The target was an ArsR family transcriptional regulator from Haloferacales, and the sequence used may be just one domain of it. The site, approached here by a nanobody, was made largely of loops, including a stretch near the C-terminus, with helices and strands alongside.

Target sequence: MLGHKPNAEETDRAMNILSHSCRRRLLFELYEQVNSGGGESISYIGLTPLGTEKKRTLLYHAHLPKLEESGYITWNEAEKTIQRGSRWEEIEPLLELIYSHLYELPPFLQGTRSDKNGMKC

Starting nanobody: QVQLVESGGGLVQAGGSLRLSCAASGSISSIDNMGWYRQAPGKQRDFLAVIDSGGSTEYADSVKGRFTISRDNAKNTAYLQMNSLKVEDTAVYYCAATIWDGGQKLYWGQGTQVTVSS

All structures and binding effects described here came from calculation, not experiment. Residues are numbered sequentially along each chain, with no antibody numbering scheme.

At the start, the nanobody's framework gripped the target's Ala78, Glu79 and Lys80. CDR2 lay against the target's Ile45 and Leu50, while CDR3 reached Ile42, Ser43 and the tail from Ser114 to Lys116. Each step mutated the best design so far, called the reference, and was compared with it.

The first step, I51L in CDR2, was predicted to weaken binding greatly. Ile51 had only grazed the target's Leu50, and the variant could not be placed with confidence. This position usually faces the nanobody's core, so the change of shape may have disturbed the loop's support.

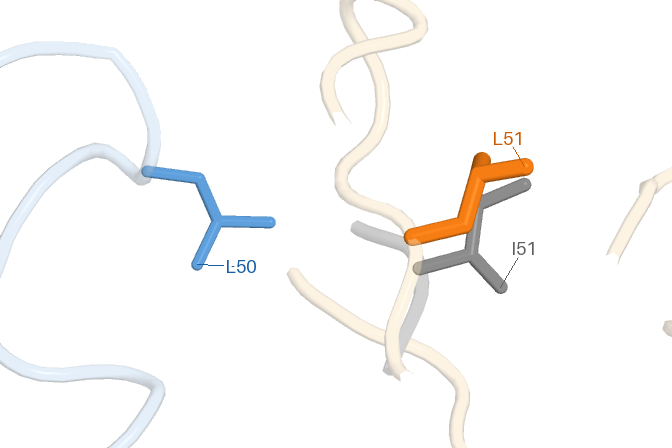
I51L beside the target's Leu50, with the old side chain in gray, the new one in orange and target residues in blue. Throughout, dashed lines are the polar contacts of just the one model drawn; the text follows the consensus of the predictions, so the two can differ.

Combining N33D in CDR1 with T98I and W100Y in CDR3 gave a large predicted loss. Asn33 had brushed the target's Ile45 and Gly46, Thr98 had brushed Ser43, and Trp100 had rested on the tail. No reliable complex emerged, and the loss could not be assigned to any one mutation.

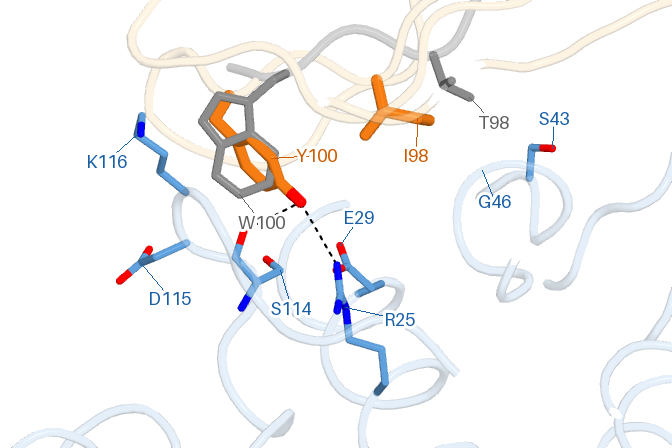
W100Y and T98I, with target residues including Ser43, Ser114, Asp115 and Lys116.

N33H alone made the nanobody far more likely to bind, by the model. Where asparagine had hardly touched the target, histidine packed against Gly46 and Leu50. Its flat ring probably suited the exposed backbone at glycine and the nonpolar leucine. Elsewhere, the binder's Phe47 gained contact with Glu79, and its Glu58 gained a hydrogen bond to the Gly51 backbone while losing its packing on Arg56. This design became the reference.

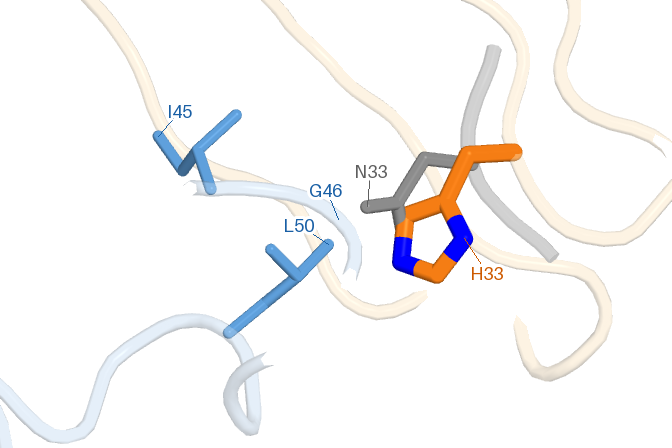
N33H with the target's Ile45, Gly46 and Leu50.

G102R in CDR3 left predicted binding about the same, and was not kept. The glycine had sat at the fringe of the target's Glu32 and Ser114. Arginine could in principle pair with a glutamate, but it found no lasting partner.

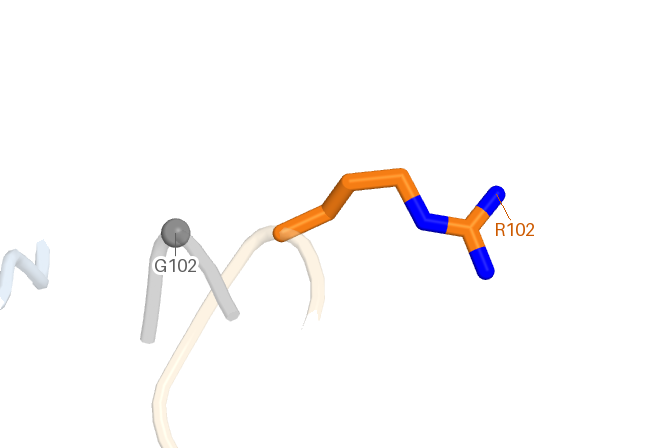
G102R, with no target residue close enough to be drawn.

The calculation disfavored E58L in CDR2. Glu58 had formed a salt bridge with the target's Arg56 and a hydrogen bond to the Gly51 backbone. Leucine could supply neither, and merely skimmed Leu50 and Arg56. The binder's Asp32 gained a salt bridge with Lys120, but its Phe47 lost contact with Glu79. In this pose, the glutamate's polar contacts seemed worth having.

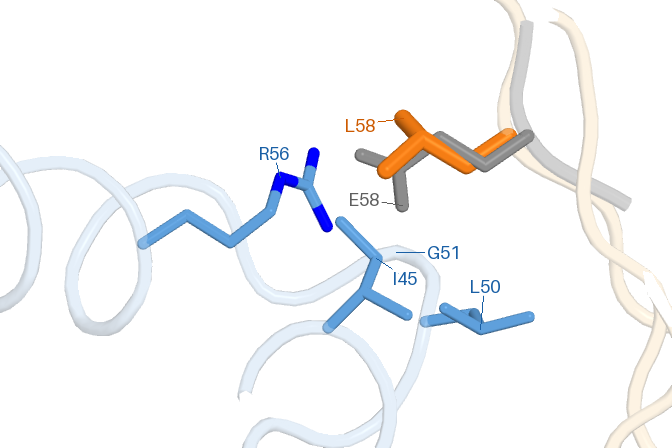
E58L with the target's Ile45, Leu50, Gly51 and Arg56.

W100F was inferior by the score. Tryptophan had packed on the target's Asp115 and Lys116, and phenylalanine touched both, plus Ser114. The contacts alone did not explain the loss, though the broader tryptophan ring may have covered the tail better.

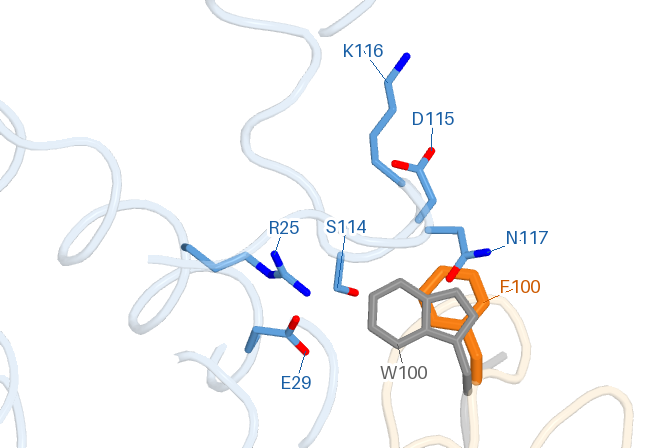
W100F with target residues including Ser114, Asp115 and Lys116.

Together, S56N in CDR2 and W100F and G103F in CDR3 produced no clear predicted change, so the reference stood. Asn56 packed on the target's Leu50, which serine had only grazed, while Phe100 held Asp115 but not Lys116. Phe103 replaced a glycine that scarcely met the target, and lay against its Glu32, Tyr99 and Arg113. Since W100F alone had been a loss, one or both of its companions apparently compensated.

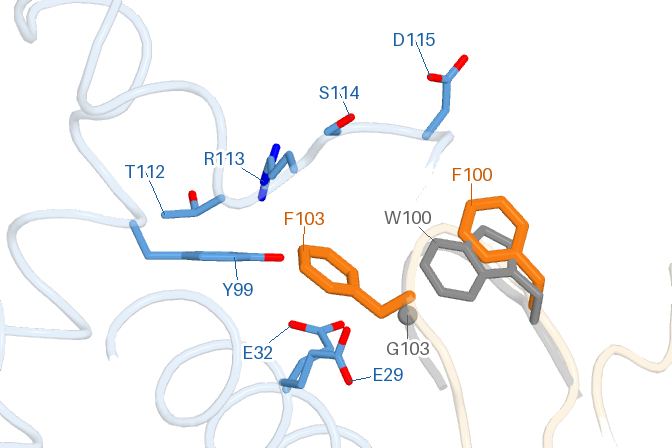
G103F and W100F, with target residues including Glu32, Tyr99, Arg113 and Asp115.

H33Q brought a steep predicted drop in binding. Histidine had covered the target's Gly46 and Leu50, whereas the glutamine variant had no dependable pose. Glutamine has similar reach and can also form hydrogen bonds, which suggested that the ring's shape mattered.

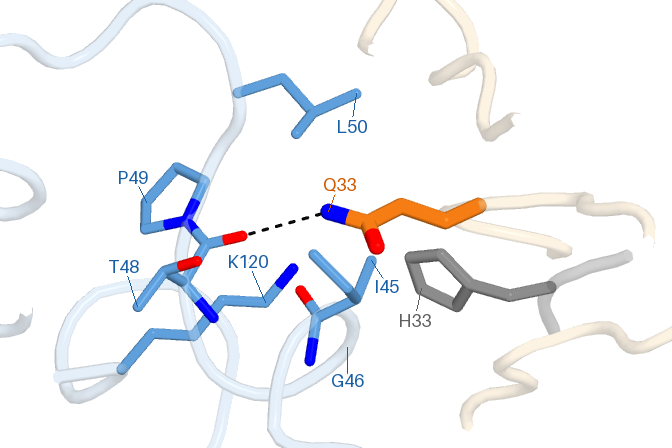
H33Q with target residues including Ile45, Gly46 and Leu50.

With D52Y in CDR2, the nanobody was less likely to bind, by the model. Aspartate had rested on the target's Leu50, but tyrosine settled on Ile45 and Gly46. The binder's His33 traded Gly46 and Leu50 for Ile45, and its Phe47 lost Glu79. The two rings may have competed for the same patch in this arrangement.

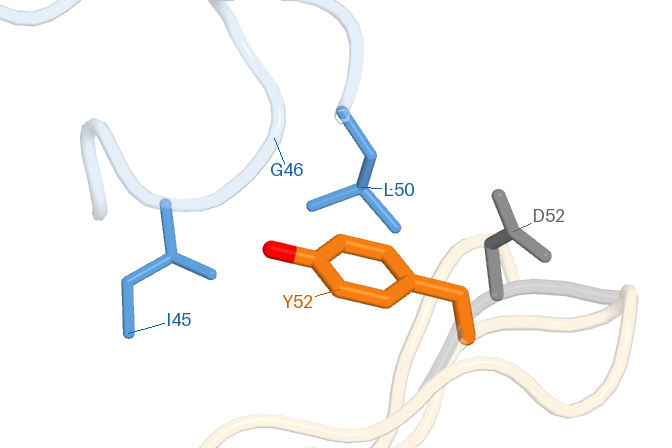
D52Y with the target's Ile45, Gly46 and Leu50.

The trio of H33D, S53R and W100Y was strongly disfavored by the calculation. It replaced the ring on the target's Gly46 and Leu50 with a short, charged side chain, and altered the ring on Asp115 and Lys116. Ser53 in CDR2 had made no regular contact. No trustworthy pose was found, and the individual effects could not be separated.

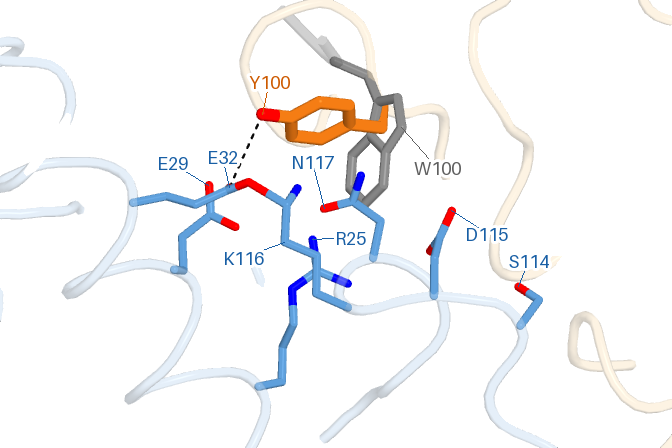
W100Y with target residues including Ser114, Asp115 and Lys116.

W100N was predicted to weaken binding sharply. Asparagine kept contact with the target's Lys116 but gave up Asp115. Farther away, the binder's Leu106 lost Ile42, and its Phe47 and Trp108 lost Glu79, although Tyr37 and Glu58 gained contacts. A small polar side chain was probably a poor substitute for a broad ring that helped seat the whole nanobody.

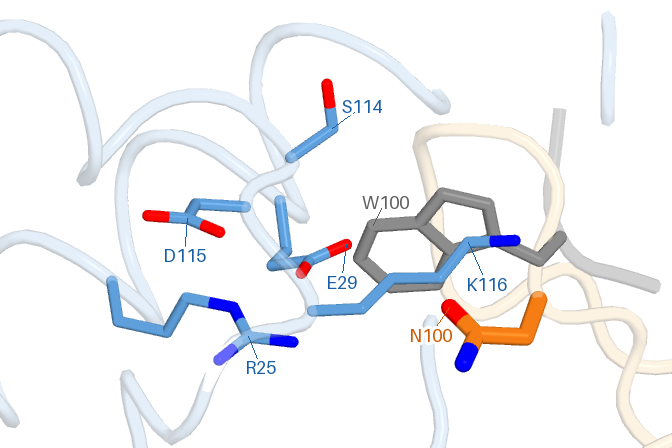
W100N with target residues including Ser114, Asp115 and Lys116.

L106T in CDR3 was a predicted loss. Leucine had packed against the target's Ile42, a natural match between nonpolar side chains. The shorter threonine lost that contact, and a hydrogen bond from its backbone to Gln33 evidently did not make up for it.

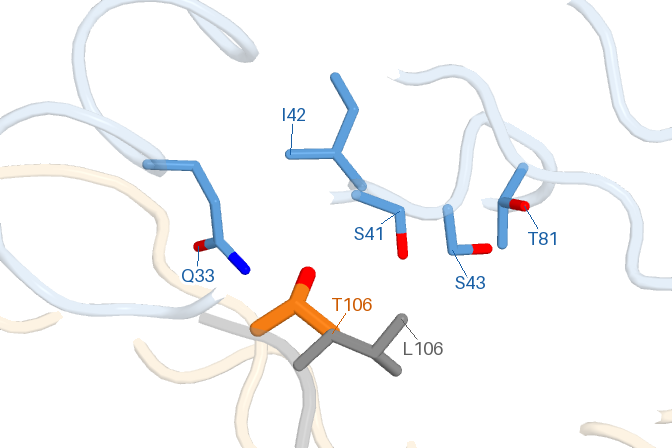
L106T with target residues including Gln33, Ile42 and Ser43.

Made together, D52Y, E58L and G103F were predicted to strengthen binding, and the result became the new reference. The pose shifted. Tyr52 now hydrogen-bonded to the backbone of the target's Ile45 and packed on Pro49, a good partner for an aromatic ring. Leu58 gave up the glutamate's links to Gly51 and Arg56 and had no consistent contact. Phe103 spread across the helix bearing Glu32, Gln33 and Ser36, which glycine had hardly reached.

The binder's Ser30 and Gln104 also gained hydrogen bonds to the tail's backbone, at Lys116 and Asp115 respectively, and Gln104 packed on Gly118. Meanwhile, its His33 left Gly46 and Leu50, and its Val50 left Leu50. D52Y and E58L had each been losses alone, and G103F was never tried alone, so the credit belonged to the combination.

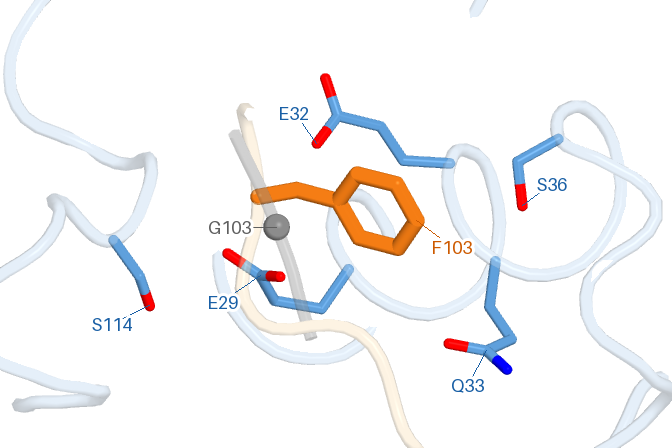
G103F with the target's Glu29, Glu32, Gln33, Ser36 and Ser114.

K105T in CDR3 was far inferior by the score. Lys105 had made only glancing contact with the target's Gln33, Ser36 and Gly38, yet the variant could not be positioned reliably. Those contacts did not explain so large an effect, and a change in the loop's shape was one possibility.

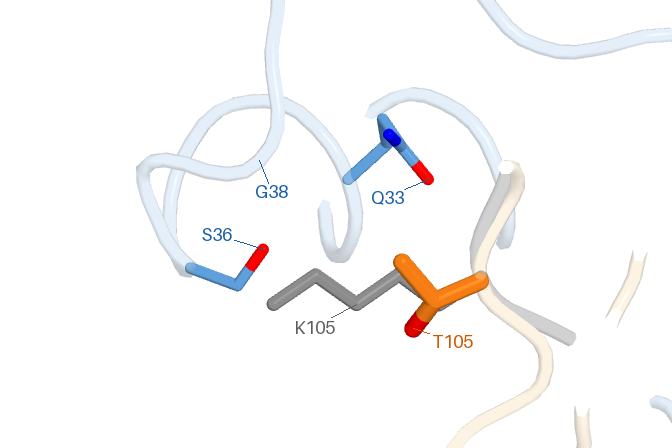
K105T laid onto the earlier design's pose, with the target's Gln33, Ser36 and Gly38.

A large predicted loss followed from D32G, Y52D and W100M together. Asp32 in CDR1 had lightly touched the target's Gly46 and tail, Tyr52 had engaged Ile45 and Pro49, and Trp100 had covered Ser114 to Lys116. The variant had no convincing pose. Removing both aromatic rings was a plausible cause, as was the glycine's added flexibility.

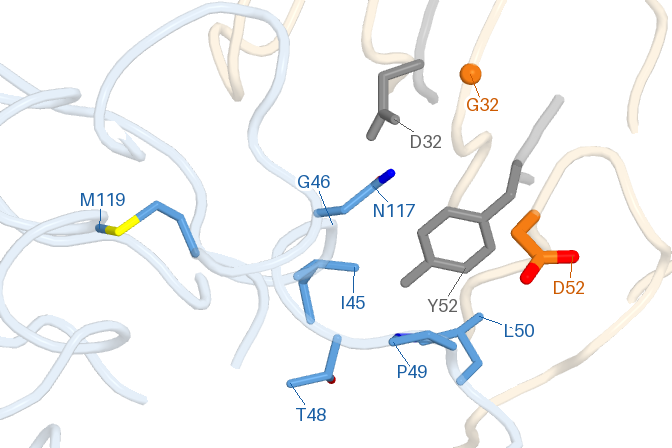
Y52D and D32G, with target residues including Ile45, Gly46, Pro49 and Asn117.

W100G left the nanobody much less likely to bind, by the model. Glycine offered no side chain to lay against the target's Ser114, Asp115 and Lys116, and no well-defined complex was found. The result fitted the earlier signs that this position needed a large surface.

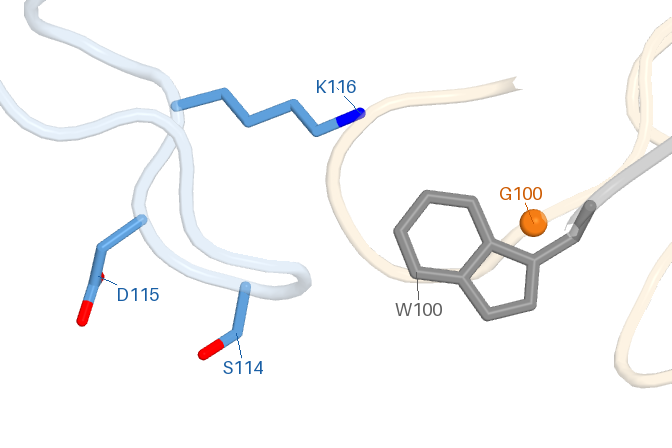
W100G with the target's Ser114, Asp115 and Lys116.

The best design overall carried N33H, D52Y, E58L and G103F. It was predicted to bind far better than the starting nanobody, with moderate confidence in its modelled interface.

Final nanobody: QVQLVESGGGLVQAGGSLRLSCAASGSISSIDHMGWYRQAPGKQRDFLAVIYSGGSTLYADSVKGRFTISRDNAKNTAYLQMNSLKVEDTAVYYCAATIWDGFQKLYWGQGTQVTVSS

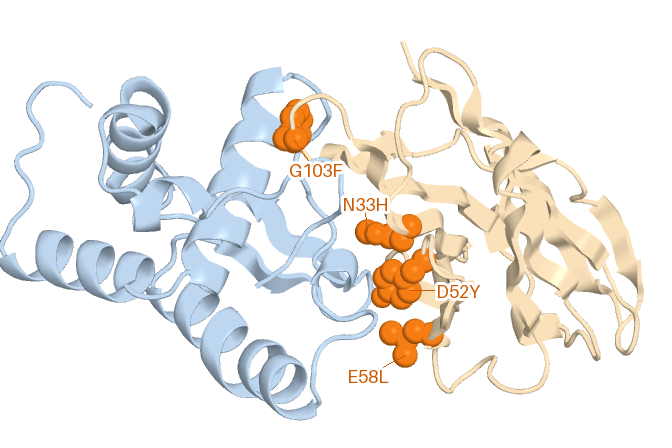
The final complex, with the target in pale blue, the binder in pale orange and the side chains that differ from the start as orange spheres.

For this target, the predictions favored rings laid against its loops and helix. The best supported were the binder's Trp100 on the tail from Ser114 to Lys116, and its His33, which ended up against Ile45. A nonpolar side chain at binder position 106 suited the target's Ile42. Tyr52 by Ile45 and Pro49, and Phe103 on Glu32, Gln33 and Ser36, were favored as a set with Leu58.

Around these, the binder's Ser30 and Gln104 supplied hydrogen bonds to the tail's backbone. Its framework residues Tyr37, Gln44, Arg45, Phe47 and Trp108 held the target's Ala78 to Lys80, with Arg45 matching the charge of Glu79, though none was tested by mutation.

The predictions argued against shrinking the binder's Trp100, replacing His33 with glutamine, swapping Leu106 for threonine, or making D52Y or E58L alone. They also favored leaving Ile51 and Lys105 in place, even though both made little contact with the target.